Variants of a minibinder against an ArsR family regulator

A lone phenylalanine stands out among the leucines and alanines of a helical site on this target, a DNA-binding ArsR family transcriptional regulator from Pseudomonadota. None of these binders was made or tested, so all structures and binding effects are predictions.

Target sequence: MPARKDFHIYEEMEMTRLSAAAEQASELLKALSNPTRLKILCTLVESEKSVGQIAEALDVRENNVSQHLALLRKDRLVRTRREGQTIYYSIDDPAAQQVIALLHDLFCGPEELSRQR

Starting 71-residue binder: SRHQQEAVSRLIEYFLNFLRELGVTEEEVEEARRELERIRAEAEGPEEMLRRLVQAMARINEAVGEELEAD

In silico complex, binder last:
Amino acid sequence: MPARKDFHIYEEMEMTRLSAAAEQASELLKALSNPTRLKILCTLVESEKSVGQIAEALDVRENNVSQHLALLRKDRLVRTRREGQTIYYSIDDPAAQQVIALLHDLFCGPEELSRQR
Amino acid sequence: SRHQQEAVSRLIEYFLNFLRELGVTEEEVEEARRELERIRAEAEGPEEMLRRLVQAMARINEAVGEELEAD
Repeated sequence: MPARKDFHIYEEMEMTRLSAAAEQASELLKALSNPTRLKILCTLVESEKSVGQIAEALDVRENNVSQHLALLRKDRLVRTRREGQTIYYSIDDPAAQQVIALLHDLFCGPEELSRQR
Repeated sequence: SRHQQEAVSRLIEYFLNFLRELGVTEEEVEEARRELERIRAEAEGPEEMLRRLVQAMARINEAVGEELEAD
């Protein structure tokens, strides 16, 4: 078995995968440190939502939500789906889904989101 | 509260296990744990605590990512 050639290829593929994972984790962690973006991600953990639905859940202006969603989309943390004239946002990153789900009932539940208006 | 402390513990362990999967040594993982636990003890309130913990995690992760690229 030509382990030297195969091992080198697997090692470089693994290092590339690990570096990409670290980069995406960095974007998630930066987003989680922003209170408004954290709350937005919390609203998306259970289902996709439109800007209007997110703004209503958080009791904030749609323009504010839209600005944060644009940043989250640029960082590949959320994705969009068009249905007619409405755009729905959902969490795009598997790690973000896991982390937010872990925190959701303890930090991002309905009472916690309302309390921080 | 106790719910928030349990959630923080889970977040810290999740992050430390993530570092292990990136190949970080146990010595460096324990250094990261000590820093995160210090922040947990010092922060005033759950929102400041979460923000500071996540910011520290981001810095640690960025340093690890730079080491992966340098190697």

Target residues are marked as such; all others belong to the binder.

1. H3 has no steady contact, and L50 grazes target L38. Would H3R/L50T strengthen the binder's grip? Yes, predicted binding strengthens, and both mutations are kept. R3 meets target P110, T50 meets target F107, and Q4 gains a hydrogen bond to the backbone of target L106. Fuller coverage of this end of the site may explain the shared gain.

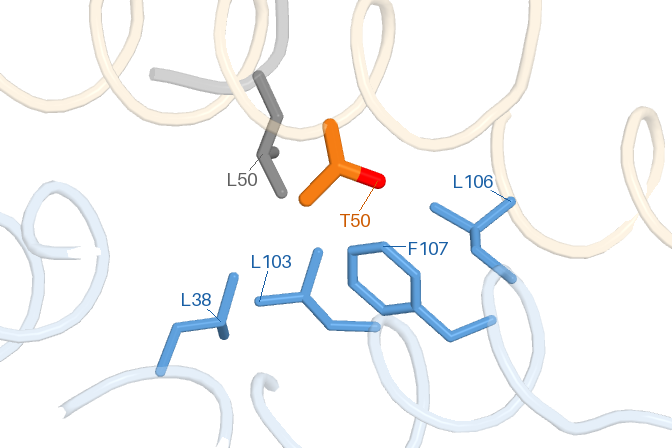
L50T near target L38 and F107, with the old side chain gray, the new one orange and target residues blue. Each close-up shows one of several predicted models, with close polar atoms joined by dashes; the description keeps to bonds found in a majority of the models.

2. A7, in the first helix, rests against target L106. Does A7W damage binding? It does; modelled binding suffers badly. The variant cannot be placed reliably on the target, which suggests that a space suited to alanine's methyl group has no room for tryptophan.

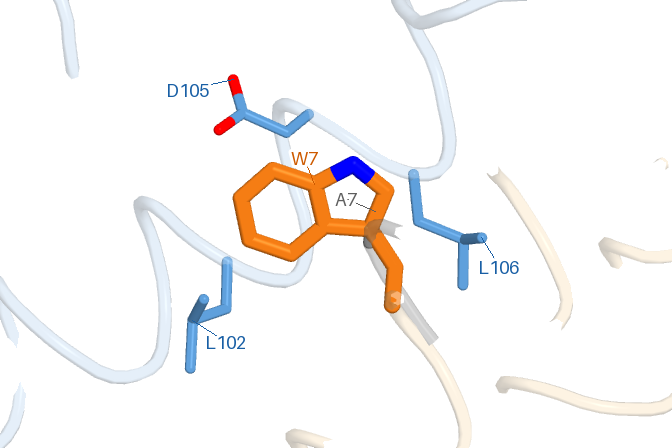
A7W beside target L102, D105 and L106.

3. F18 covers target A21 and A25, while N61 touches target L29 and hydrogen-bonds to the backbone of target A22. Does F18M/N61Y leave binding unchanged? No, predicted binding goes down. The new contacts are uncertain; losing either the flat ring or the short hydrogen-bonding amide could be responsible.

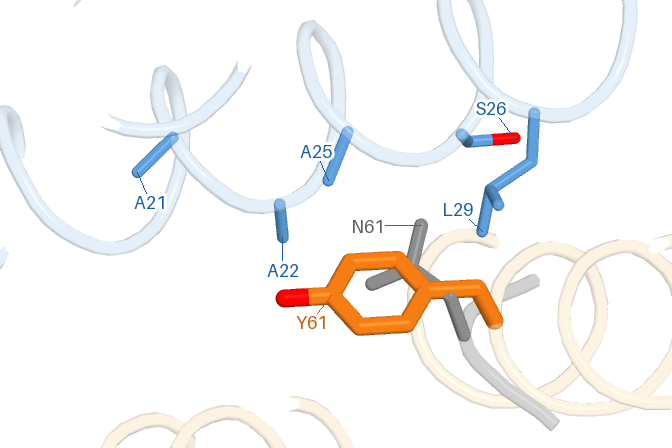
N61Y with target A22, A25 and L29.

4. E21 only brushes target L18. Would the E21R variant bind more weakly than the best design so far, or more strongly? More strongly, the prediction says, and it is carried forward. R21 makes the same glancing contact, so packing does not explain the gain, though the charge reversal might.

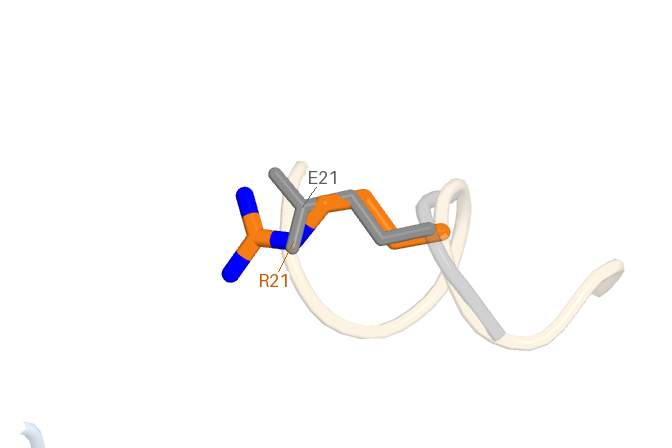
E21R, with no target residue near enough to draw.

5. In the third helix, Q55 skims target S33 and G65 skims target A22. Does Q55L/G65W help, hurt or do neither? It hurts predicted binding severely. No dependable complex emerges. A bulky ring in place of glycine may hold the helices apart, though Q55L could contribute.

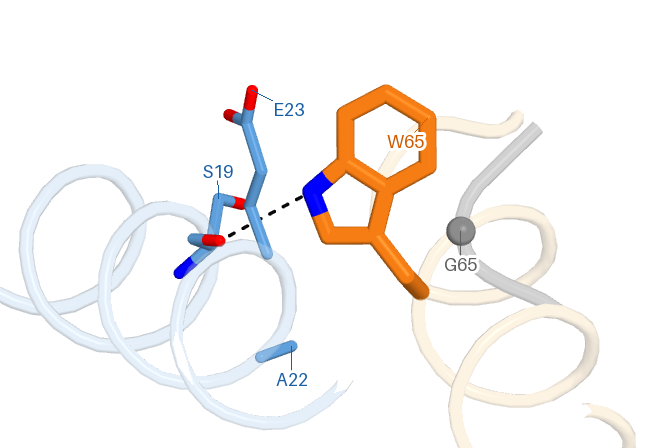
G65W near target S19, A22 and E23.

6. F15 has no consistent target partner, and R21 just reaches target L18. Would F15I/R21K count as affinity maturation? No, computed affinity erodes sharply, leaving the binding geometry uncertain. Lysine keeps the positive charge, so F15 may matter by supporting the binder's own fold, but the mutations are not separated.

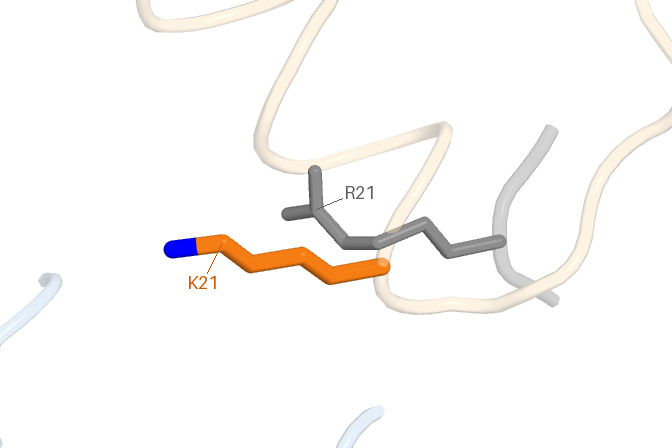
R21K, with no target residue close enough to show.

7. V54 nestles against target L29, L32 and S33; N61 contacts target L29 and hydrogen-bonds to the backbone of target A22. Would V54L/N61W tighten the grip? No, the modelled grip is far weaker. No clear arrangement results, perhaps because both side chains grow and the asparagine's hydrogen bond is forfeited.

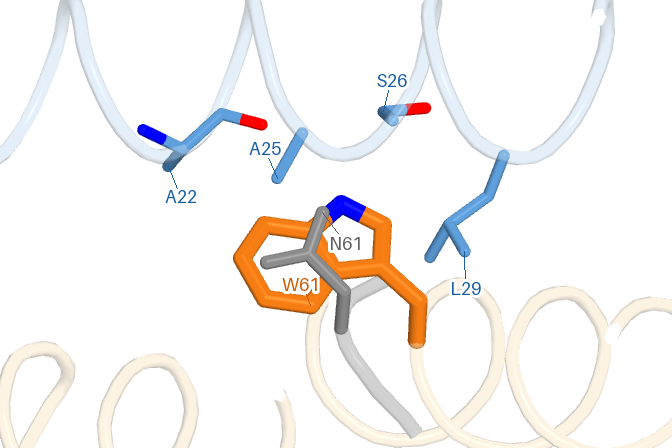
N61W beside target A22, A25, S26 and L29.

8. L11 lies against target L102 and L103, and T50 against target F107. Does L11D/T50W harm binding? It does, heavily, in the prediction. The binder's placement is unresolved. Burying aspartate among leucines is probably costly, and tryptophan may overfill the threonine's space.

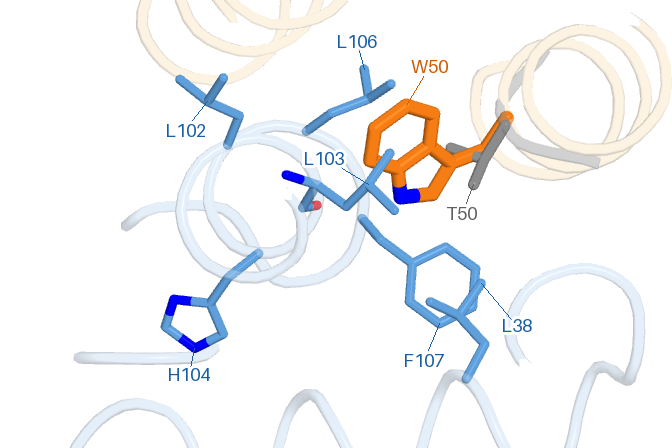
T50W, laid onto the earlier design's pose, near target L38, L103 and F107.

9. F18 sits over target A21 and A25, and M57 leans on target L29. Is binding unchanged by F18G/M57Q? No, predicted binding falls steeply, with no trustworthy view of the contacts. Both mutations remove hydrophobic surface, and glycine may also loosen the first helix.

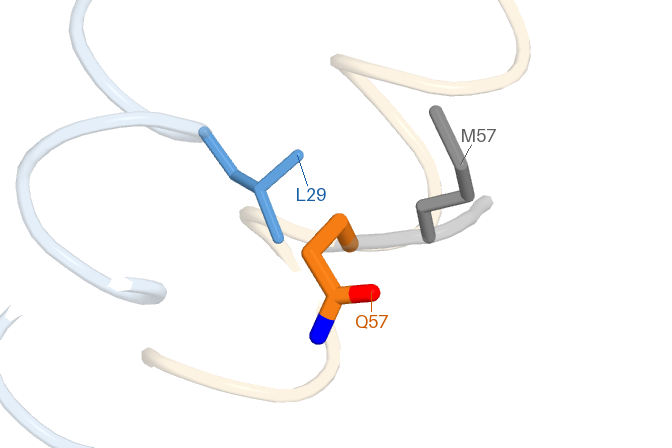
M57Q, overlaid on the earlier design's pose, with target L29.

10. L22 presses against target L18. Would the L22K variant bind more weakly or more strongly? Much more weakly, by prediction. It settles into no reliable position, probably because a charged side chain is a poor substitute in a leucine-to-leucine contact.

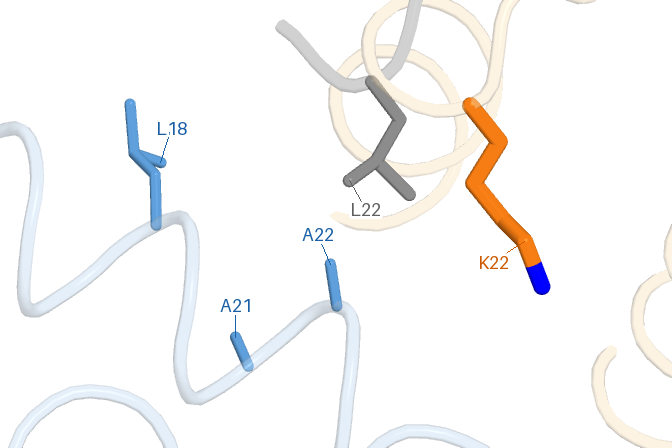
L22K near target L18, A21 and A22.

11. R10 lies along target L102, and L22 meets target L18. Is R10L/L22A helpful, harmful or neutral? Very harmful to computed binding. The interface is left undefined. Alanine may be too short to reach target L18, although the loss of arginine could also matter.

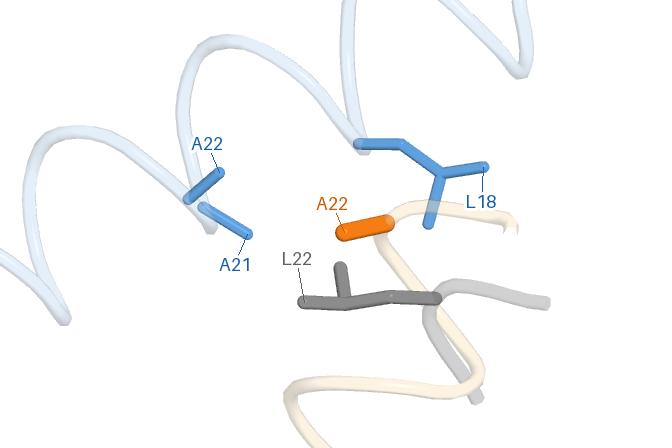
L22A with target L18, A21 and A22.

12. In the best design so far, neither R3 nor the terminal D71 holds a steady contact. Would R3H/D71Q mature affinity? Yes, predicted affinity rises greatly, and both mutations stay. The restored H3 rests on target P110, and Q71 reaches target M15. Removing a negative charge beside methionine may help, but neither mutation can be credited alone.

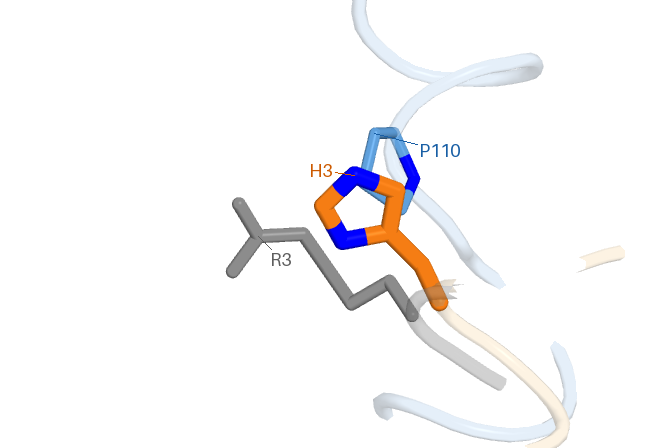
R3H beside target P110.

13. V8 contacts target L106, and Q71 contacts target M15. Would V8A/Q71M strengthen the hold? Yes, modelled binding improves, making this the best design so far. A8 only grazes target L106, which M49 now engages, and M71 stays on target M15. Repacking around the leucine or a more hydrophobic terminus could account for it.

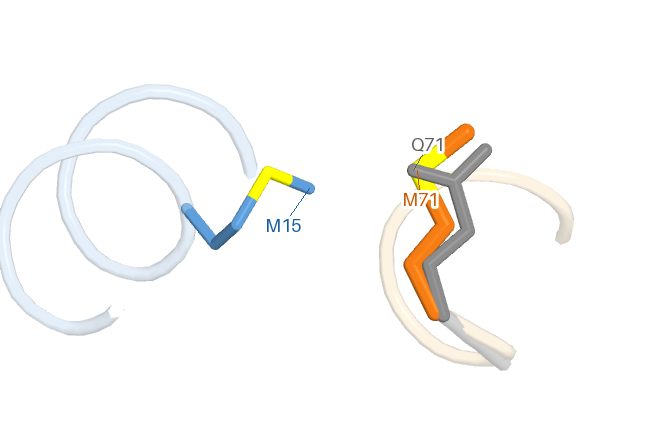
Q71M beside target M15.

14. Q4 now lies against target L106, which A8 brushes. Does Q4Y/A8V impair binding? It does; expected binding suffers greatly. Y4 keeps that contact and V8 has no steady one, while A7 loses target D105 and M49 loses target L106. The added bulk may displace neighbors from this patch.

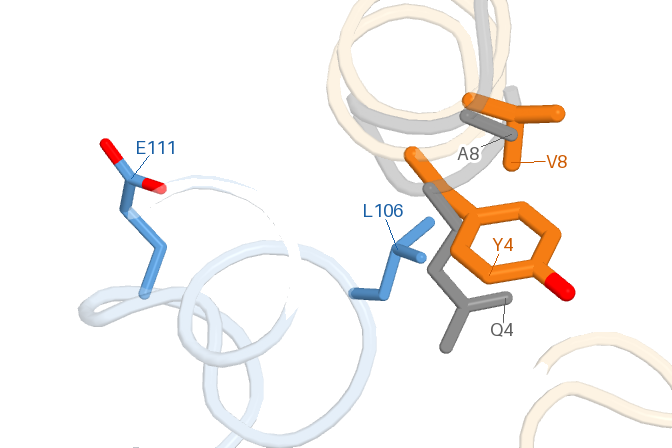
Q4Y/A8V with target L106 and E111.

15. V54 now fits among target L29, L32, S33 and L103. Does V54L leave binding as it is? No, predicted binding drops sharply. L54 keeps only target L32 and L103, and Q4 loses target L106. Leucine is also hydrophobic, so its extra length and different branching are the likely problem.

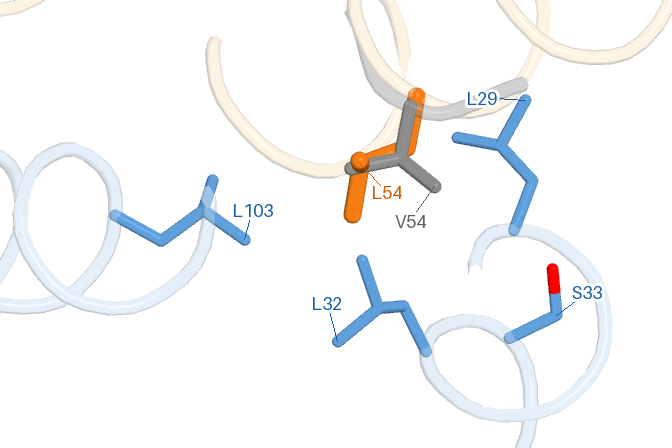
V54L among target L29, L32, S33 and L103.

16. R10 flanks target L102, and L22 adjoins target L18. Would R10F/L22A make binding weaker or stronger? Far weaker, as modelled, and no convincing complex forms. Both variants containing L22A fare badly, which casts suspicion on it, but both also remove R10.

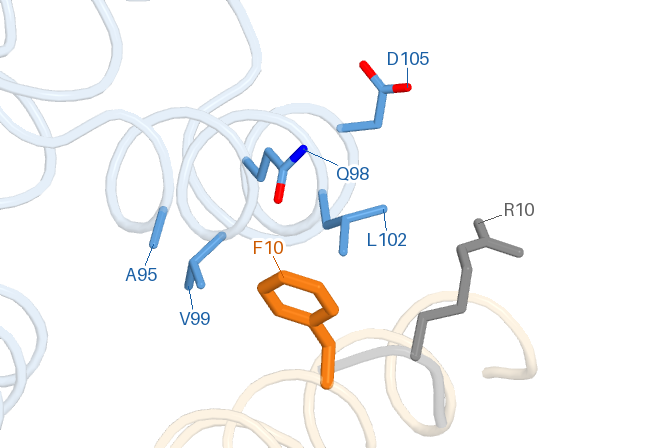
R10F near target Q98, V99 and L102.

17. L11 touches target L102 and L103, and E47 touches target F107. Does L11W/E47M help, hurt or make no difference? It hurts predicted binding greatly. W11 trades target L102 for target V99, and M47 adds target Q116. H3 gains target D105 and P46 gains target L106, but A7 loses target D105 and V54 loses target L103. The large ring may disturb a close fit that the new contacts cannot replace.

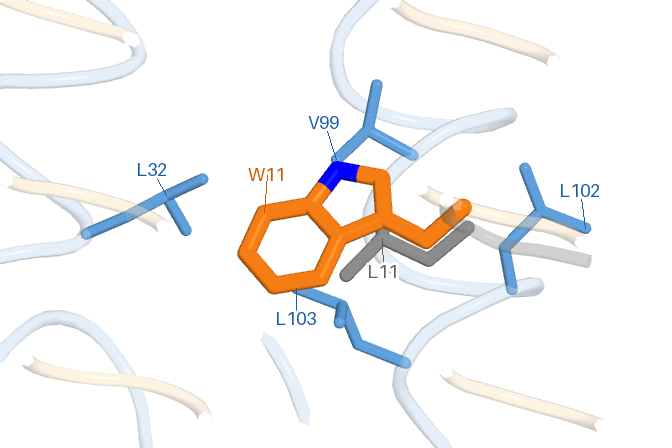
L11W with target L32, V99, L102 and L103.

18. V54 contacts target L29, L32, S33 and L103, while M71 meets target M15. Is V54L/M71Q an affinity-maturing change? No, computed affinity erodes badly. L54 again loses target L29 and S33, although Q71 retains target M15 and P46 gains target L106. Given its effect alone, V54L probably explains most of the loss.

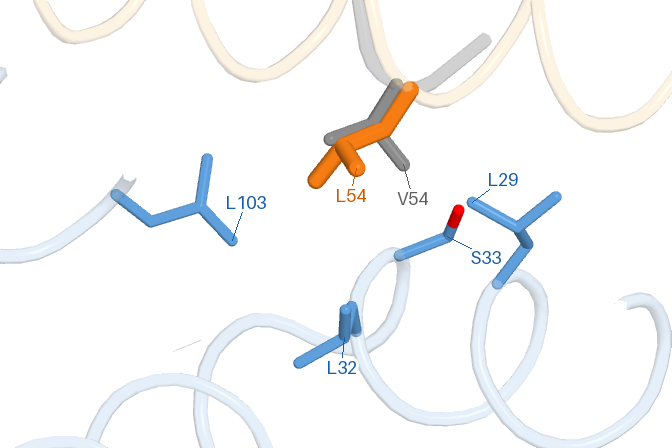
V54L shown with target L29, L32, S33 and L103.

The best design overall is variant 13, predicted to bind far better than the start. It carries V8A/E21R/L50T/D71M, with position 3 back at histidine.

Final sequence: SRHQQEAASRLIEYFLNFLRRLGVTEEEVEEARRELERIRAEAEGPEEMTRRLVQAMARINEAVGEELEAM

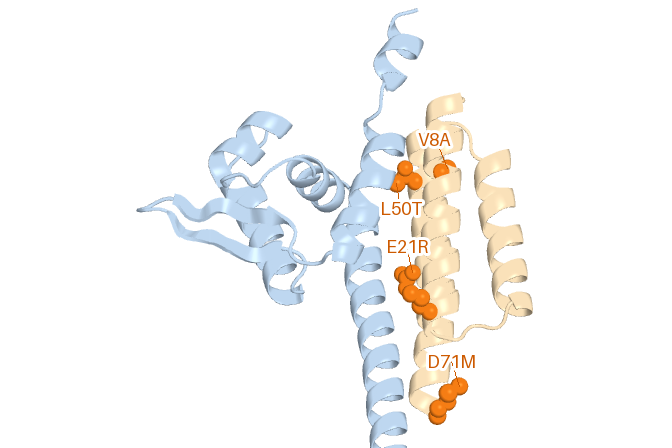
The final complex, with the target pale blue, the binder pale orange and side chains that differ from the start as orange spheres.

The predictions favor two binder helices fitted closely to a largely hydrophobic surface. On the first, that means a small A7 against target L106, an aliphatic L11 against target L102 and L103, an aromatic F18 over target A21 and A25, and a leucine at 22 against target L18. Arginine is preferred to glutamate at 21, and R10 and F15 are safest retained.

On the third helix, they favor a compact valine at 54, a hydrophobic M57 on target L29, and an N61 amide bonded to the backbone of target A22. At the edges, the preferred combination puts H3 on target P110, T50 in place of leucine, and an uncharged residue 71 on target M15. Evidence is clearest at positions 7, 21, 22 and 54, which are mutated singly. The changes to avoid are extra bulk in snug positions, charges in the leucine contacts, and trimming the large hydrophobic side chains that reach the target.